Redesigning a minibinder against an AbiEii/AbiGii family nucleotidyl transferase

A phenylalanine near the start of the target chain is the landmark of this site, lying in a hydrophobic patch formed by helices and bordered by loops with acidic side chains. The target is a nucleotidyl transferase of the AbiEii/AbiGii toxin family from Ignavibacteria, and its partner is a 66-residue minibinder. All structures and binding effects described here are computed rather than measured.

Target sequence: MEDLFSKFLELTKELKNQQVEYVLIGGMAINLHGFARNTEDIDLFVQPDELNIEKLRTALFNVFHDEQLEEITINELEKYSVIRYGSEFGFFIDLITRIGEKFNYEDLRWNEMKIDDCVIRVADVETLYKLKEKTYREIDAMDLRFLQMKMKNKND

Starting binder: QNEAFARLLFSMQFYFKGLAQNKEEKTEEEEEAIKKFDELYKKYKKTGDEEVFEEMEELFEEMLNR

Backbone model:
């Protein structure tokens, strides 16, 4: 009925309205930096403290109105480094609080990007490269190459 | 199938909006692609025309392969 992009924008508006501490990472963040690829998952690296997770649940509930969102707690996020919420609208939201033993929310560098009338916190190119380098899987060699070239062109 | 199309449309919108926002100097090809996609999306949103969706997909694939 409503397209997924409009729903995504609604989510980003709520994340800002509730003052959620998050950073968009992963394939969608790479897309926003200019690399064309299919991406279906919203990967949000979130600050893992009780107040922020409460704000996050409120933002998600205001968009999706799903009682299952109450299951997103700090305890679950500490137990599992990634929690996936599958929305009725057809996209998945991955909530991430740590990558490996040493990469936490405060290690992320990000900039705000304006998409239409919305503002999105997006990991910068260097951060995205570091995240993929540290968790490298064989499937993303092209992403790493793109990020390397983007960092090189920025210095030029 | 409809879910797959919705997800593809989402990916295309996300890419072209991000490209348009990017502060780096855009090539003439990129500028043209952004304008063309915006025109196609407005047409698709208004009509639901499957041929217009295919045109959007072709444009996106051109950008994937450059």
């Amino acid at each position: 009925m409503e397209d997924l992009f409009s729903k995504f924008l609604e989510l980003t508006k709520e994340l800002k309205n509730q003052q959620v501490e998050y950073v968009l990472i992963g394939g969608m963040a790479i897309n926003l930096h200019g690399f064309a690829r299919n991406t279906e998952d919203i990967d949000l690296f979130v600050q893992p403290d009780e107040l922020n997770i409460e704000k996050l649940r409120t933002a998600l509930f205001n968009v999706f109105h799903d009682e299952q969102l109450e299951e997103i707690t700090i305890n679950e996020l500490e137990k599992y480094s990634v929690i996936r919420y599958g929305s009725e609208f057809g996209f998945f939201i991955d909530l991430i609080t740590r990558i490996g033993e040493k990469f936490n929310y405060e290690d992320l560098r990000w900039n705000e990007m304006k998409i239409d009338d919305c503002v999105i916190r997006v990991a910068d190119v260097e951060t995205l490269y570091k995240l993929k380098e540290k968790t490298y899987r064989e499937i993303d060699a092209m992403d790493l190459r793109f990020l390397q070239m983007k960092m090189k062109n920025k210095n030029d | 199938q409809n879910e797959a199309f919705a997800r593809l449309l989402f990916s295309m919108q996300f890419y072209f909006k991000g490209l348009a926002q990017n502060k780096e100097e855009k090539t003439e090809e990129e500028e043209e692609a952004i304008k063309k996609f915006d025109e196609l999306y407005k047409k698709y949103k208004k009509t639901g025309d499957e041929e217009v969706f295919e045109e959007m997909e072709e444009l996106f694939e051109e950008m994937l392969n450059r």

That phenylalanine is target F5, which meets F10, Q13, F14 and K17 on the binder's first helix. Each trial makes one or more substitutions in the reference, meaning the best design so far, beginning with the starting binder.

Trial 1. On this prediction, N22D+Y41K would make binding much weaker. In the reference, binder loop residue N22 hydrogen-bonds to the backbone of target H33, and Y41 in helix 2 hydrogen-bonds to target D3. The variant has no reliable bound arrangement, so its contacts cannot explain the loss or show which substitution causes it. Neither is kept.

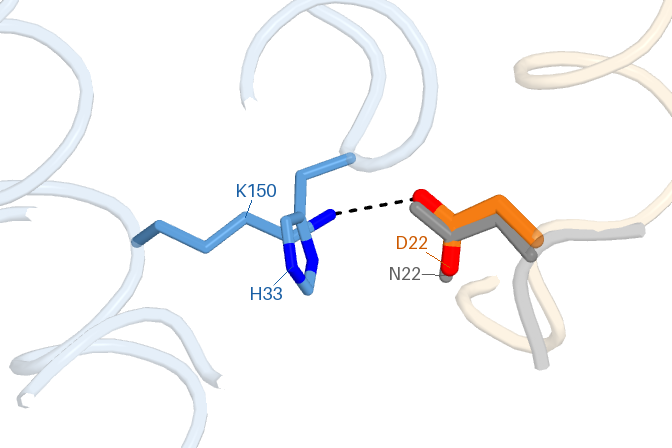
N22D beside target H33 and K150, with the old side chain in gray, the new one in orange and target residues in blue. Throughout, dashed lines are the polar contacts of just the one model drawn; a bond that most other predictions lack is treated as absent in the text.

Trial 2. Incorporating Y41L is predicted to leave affinity about the same. Leucine cannot make the tyrosine's hydrogen bond to target D3 and finds no lasting contact, but binder K45 forms a salt bridge with D3. Either that compensates or the original bond matters little. The reference keeps Y41.

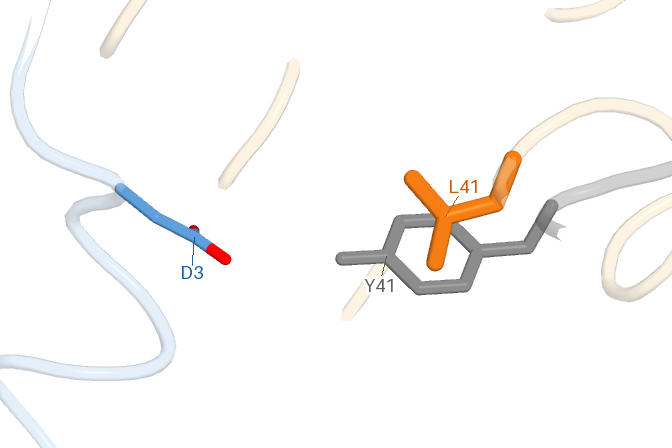
Y41L shown with target D3.

Trial 3. A quick computed pass on R7A+Y15E: it seems to hurt binding badly. In helix 1, R7 rests against target E40 and hydrogen-bonds to the backbone of target G90, while Y15 lies on target F35 and A36. The variant cannot be placed with confidence. Losing those contacts or adding negative charge could be responsible, but the pair does not separate the effects and is dropped.

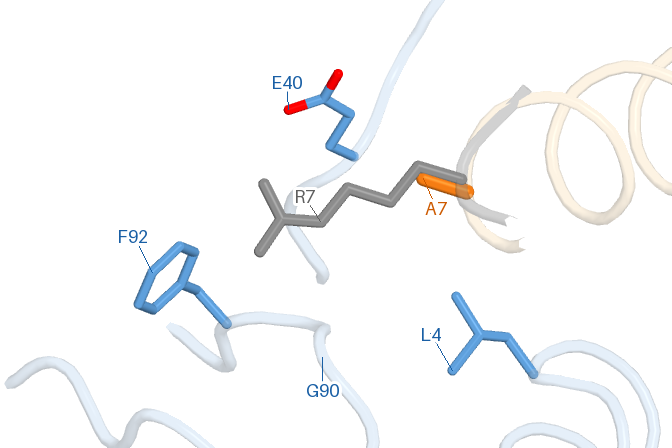
R7A laid onto the earlier design's pose, near target L4, E40, G90 and F92.

Trial 4. Here is the call for F10V+N22L: predicted binding is up. F10 in helix 1 touches target L4, F5, F8 and M28, whereas the smaller valine reaches only L4 and F5. In the binder's loop, L22 leans on target H33 in place of the asparagine's hydrogen bond. Relief of crowding and a new nonpolar contact are both plausible, and neither substitution can take the credit alone. Both enter the reference.

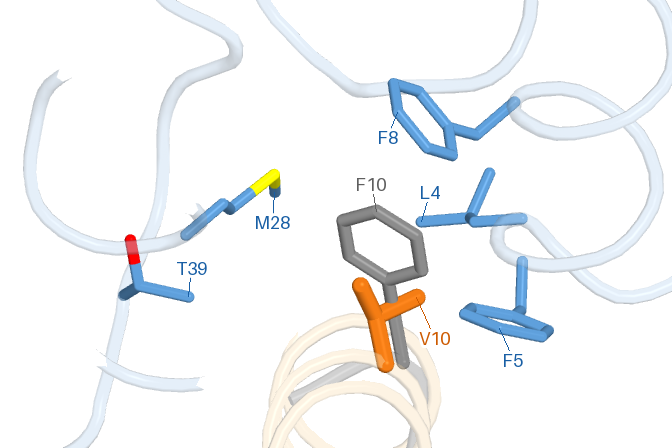
F10V among target L4, F5, F8, M28 and T39.

Trial 5. The modelled outcome of L64Q is a gain in binding to the target. L64 in helix 3 sits against target loop residues A36 and R37. Glutamine keeps the A36 contact, gives up R37 and hydrogen-bonds to target N38, suggesting that a polar side chain suits this largely polar stretch of loop. Q64 is carried forward.

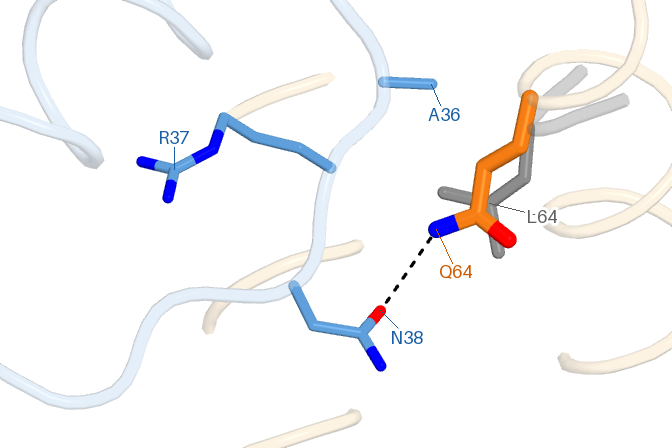
L64Q next to target A36, R37 and N38.

Trial 6. By this prediction, Y15Q would make binding far weaker. Binder Y15 now covers target G34, F35 and A36, and with glutamine there, no dependable complex emerges. A flat ring probably offers this loop a broad surface that a flexible amide cannot. The result also suggests that losing Y15 could be enough to explain trial 3. The tyrosine stays.

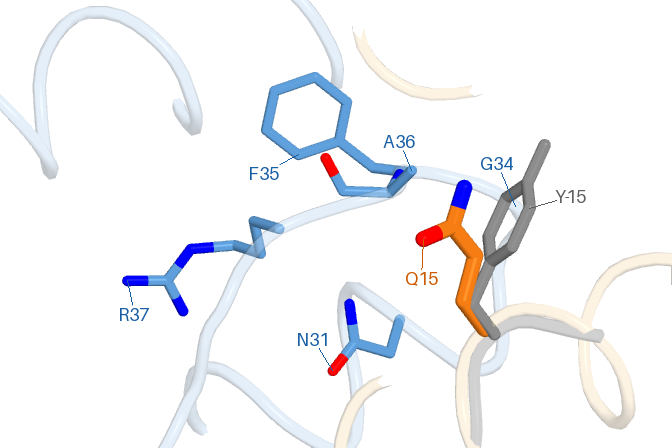
Y15Q laid onto the earlier design's pose, with target N31, G34, F35, A36 and R37.

Trial 7. Incorporating S11R+F14W is expected to reduce affinity sharply. In helix 1, S11 hydrogen-bonds to the backbone of target T39, and F14 nestles among target F5, F8, M28, N31 and L32. Both replacements are larger, so crowding is a reasonable guess, although the variant's placement is too uncertain to confirm it or to single out either position. The reference is unchanged.

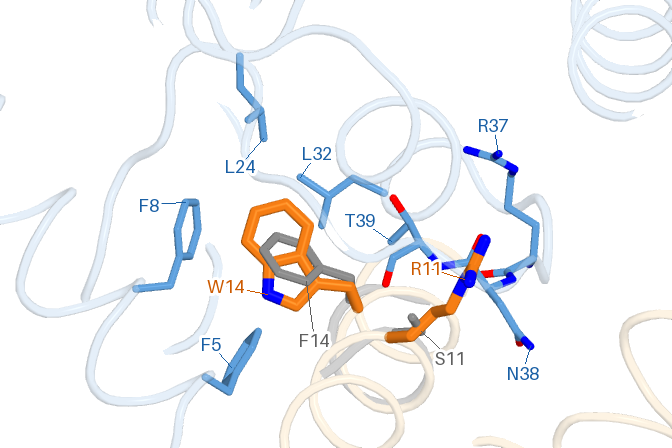
S11R+F14W laid onto the earlier design's pose, near target F5, F8, L32 and T39.

Trial 8. A quick pass on K17H: it seems binding-neutral in the prediction. K17 in helix 1 lies along target F5 and I115 and forms a salt bridge with target D116. Histidine retains F5 and I115 but loses the bridge, and binder Q21 slips off I115. The charge pair appears to add little, as is common where water competes for the charges. The reference retains K17.

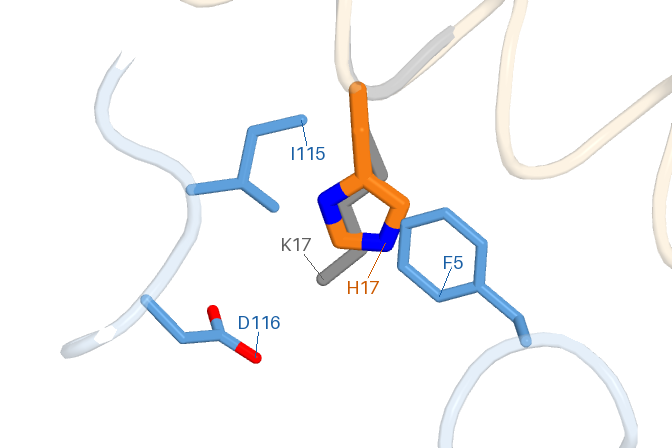
K17H beside target F5, I115 and D116.

Trial 9. Here is the call for F14L: computed binding is up. Leucine touches the same target residues as phenylalanine, namely F5, F8, M28, N31 and L32, so the contacts alone do not explain the gain. A smaller, branched side chain may settle into this mostly hydrophobic pocket with less strain, which would also fit the loss seen with the tryptophan-containing pair. L14 joins the reference.

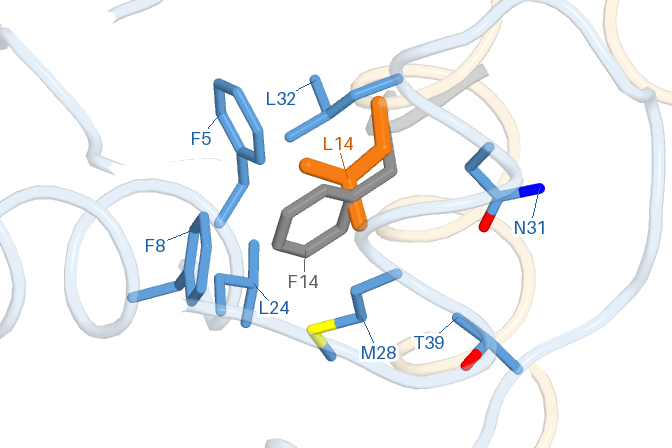
F14L surrounded by target F5, F8, M28, N31 and L32.

Trial 10. The predicted outcome of V10L+Q21N is no real change in binding. Binder V10 by now touches target L4, F5 and F91, and leucine does likewise. At the end of helix 1, the contact of Q21 with target M113 gives way to one between N21 and target I115. Both positions seem to tolerate these conservative changes, at least together, and neither is adopted.

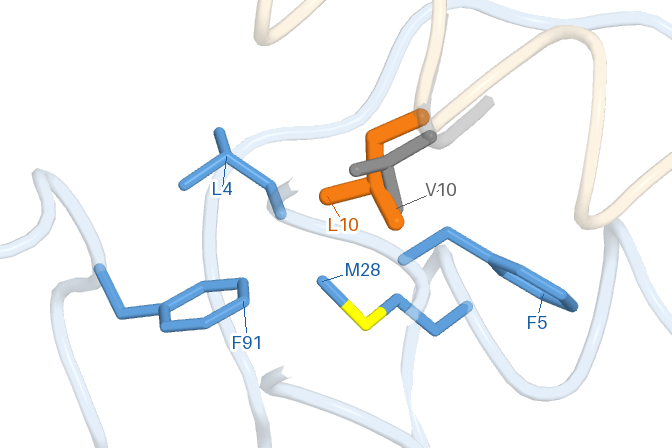
V10L with target L4, F5, M28 and F91.

Trial 11. On this prediction, N2R would make binding essentially no different. Position 2 lies at the beginning of the binder's first helix, where neither asparagine nor arginine holds a persistent contact with the target. The added charge presumably has no partner to work with, and N2 remains.

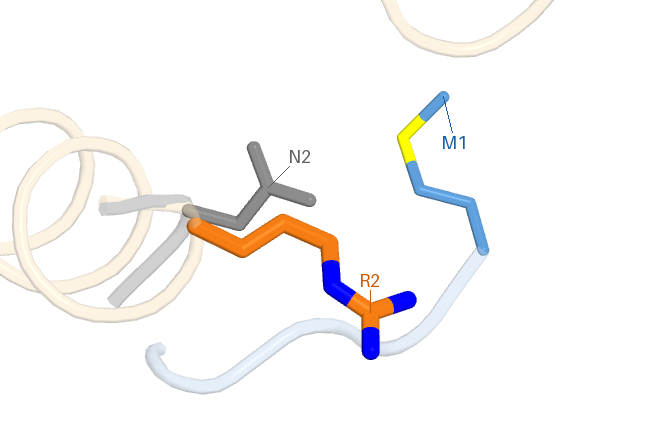
N2R shown with target M1.

Trial 12. Incorporating R7L+L8Q is not expected to alter affinity appreciably. Binder L7 loses the arginine's hydrogen bond to the backbone of target G90, but keeps target E40 and adds target L4 and F91, so nonpolar contact may offset the loss. Its helix 1 neighbor at position 8 only grazes target N38 as either residue, and binder Q64 loses its bond to N38. The pair is set aside.

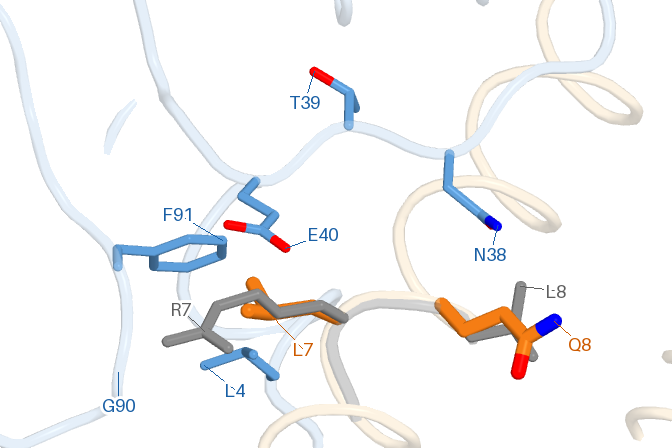
R7L+L8Q near target L4, N38, E40, G90 and F91.

Trial 13. A quick pass on Q13Y+Q21E: it seems to hurt modelled binding severely. In helix 1, Y13 keeps the glutamine's contact with target F5 and adds a hydrogen bond to target D116. E21 leaves target M113 and bonds to the D116 backbone, bringing like charges close together. Binder V10 gains target M28 and binder L22 gains target M113 and I115, but binder L14 and K17 both lose F5, and L14 also loses target N31. Repulsion and a disturbed hydrophobic fit may outweigh the new contacts, though neither substitution is tested alone. Both are discarded.

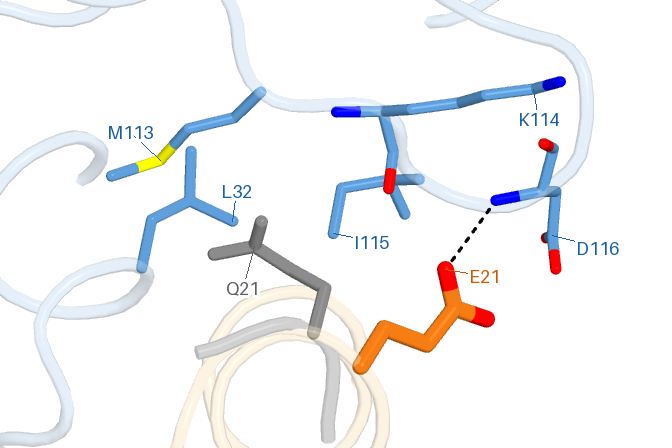
Q21E beside target L32, M113, K114, I115 and D116.

Trial 14. Here is the call for Q64H: predicted binding is flat. Histidine stays against target A36, trades the hydrogen bond to target N38 for one to the A36 backbone, and reaches target M142. This supports the idea that the loop suits a polar partner without requiring one particular bond. Q64 stays in the reference.

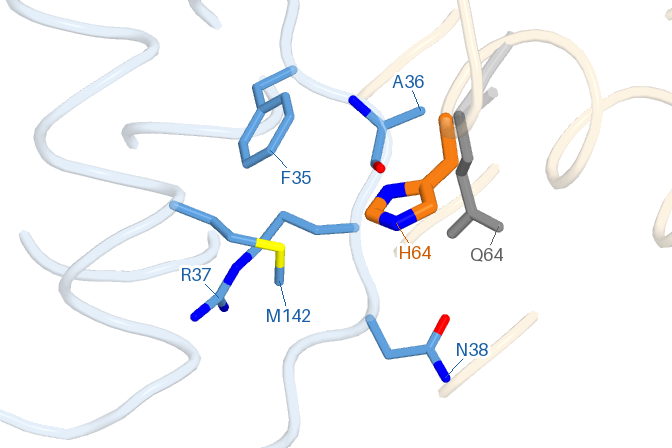
Q64H with target F35, A36, R37, N38 and M142.

Trial 15. The computed outcome of Y15F is little change in binding. Phenylalanine covers target G34, F35 and A36 just as tyrosine does. Elsewhere, binder R66 gains a hydrogen bond to the G34 backbone while binder Q64 loses its bond to target N38. Set beside Y15Q, this suggests that the ring matters and the hydroxyl is dispensable. The reference keeps Y15.

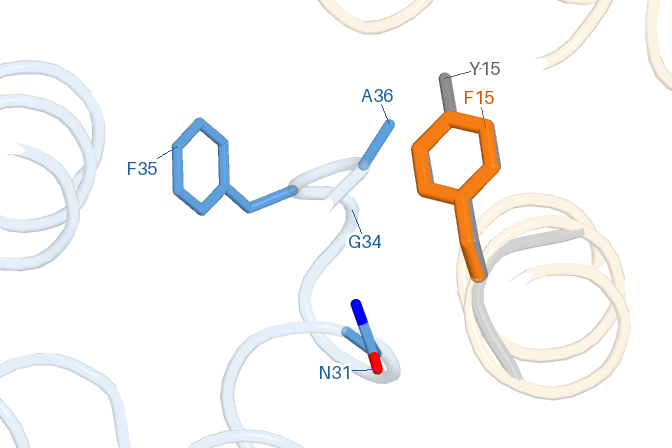
Y15F next to target N31, G34, F35 and A36.

Trial 16. On this prediction, K17I would leave binding much as it is. Isoleucine preserves the contacts with target F5 and I115 without the salt bridge to target D116. Meanwhile binder R7 picks up target F91, and binder Q21 hydrogen-bonds to the backbone of target K114. As with histidine, the positive charge appears optional. The substitution is not carried forward.

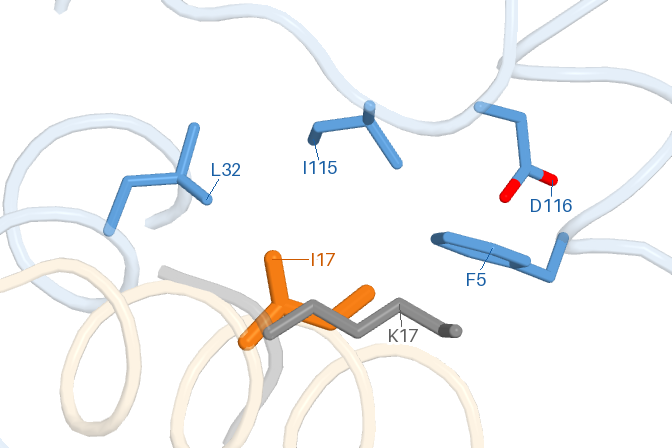
K17I among target F5, L32, I115 and D116.

The best design is the reference established in trial 9. It carries F10V+F14L+N22L+L64Q, has a confidently modelled interface, and is predicted to bind far better than the starting binder.

Final binder: QNEAFARLLVSMQLYFKGLAQLKEEKTEEEEEAIKKFDELYKKYKKTGDEEVFEEMEELFEEMQNR

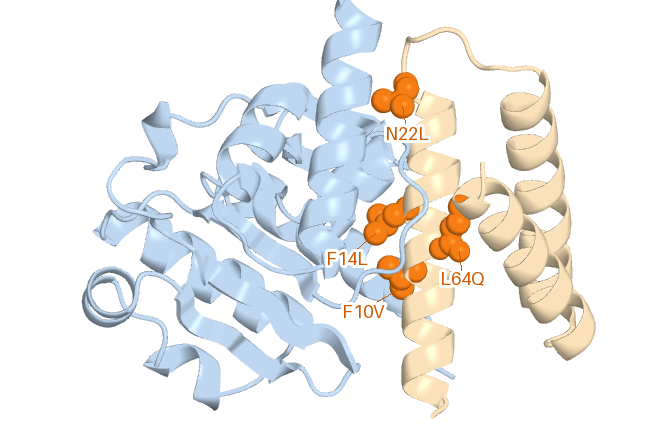
The whole final complex, with the target in pale blue, the binder in pale orange and side chains that differ from the start as orange spheres.

The predictions favor a binder whose first helix lays moderately sized aliphatic side chains on the hydrophobic patch around target F5. Leucine is preferred to phenylalanine at binder position 14, and valine or leucine serves at 10, although the gain with V10 cannot be separated from that of L22 against target H33. Binder position 15 calls for an aromatic ring, tyrosine or phenylalanine, over target G34 to A36. Position 64 does best with a hydrogen-bonding side chain such as glutamine or histidine. Binder S11, bonded to the backbone of target T39, is prudent to keep, though it is never varied alone.

There is more freedom at binder positions 2, 7, 8, 17 and 41, where some changes of chemistry leave predicted binding intact. The clearest thing to avoid is a flexible polar residue in place of the ring at 15. On the less direct evidence of paired substitutions, the predictions also disfavor extra bulk at 11 and 14, N22D combined with Y41K, and tyrosine at 13 combined with an acidic residue at 21, close to target D116.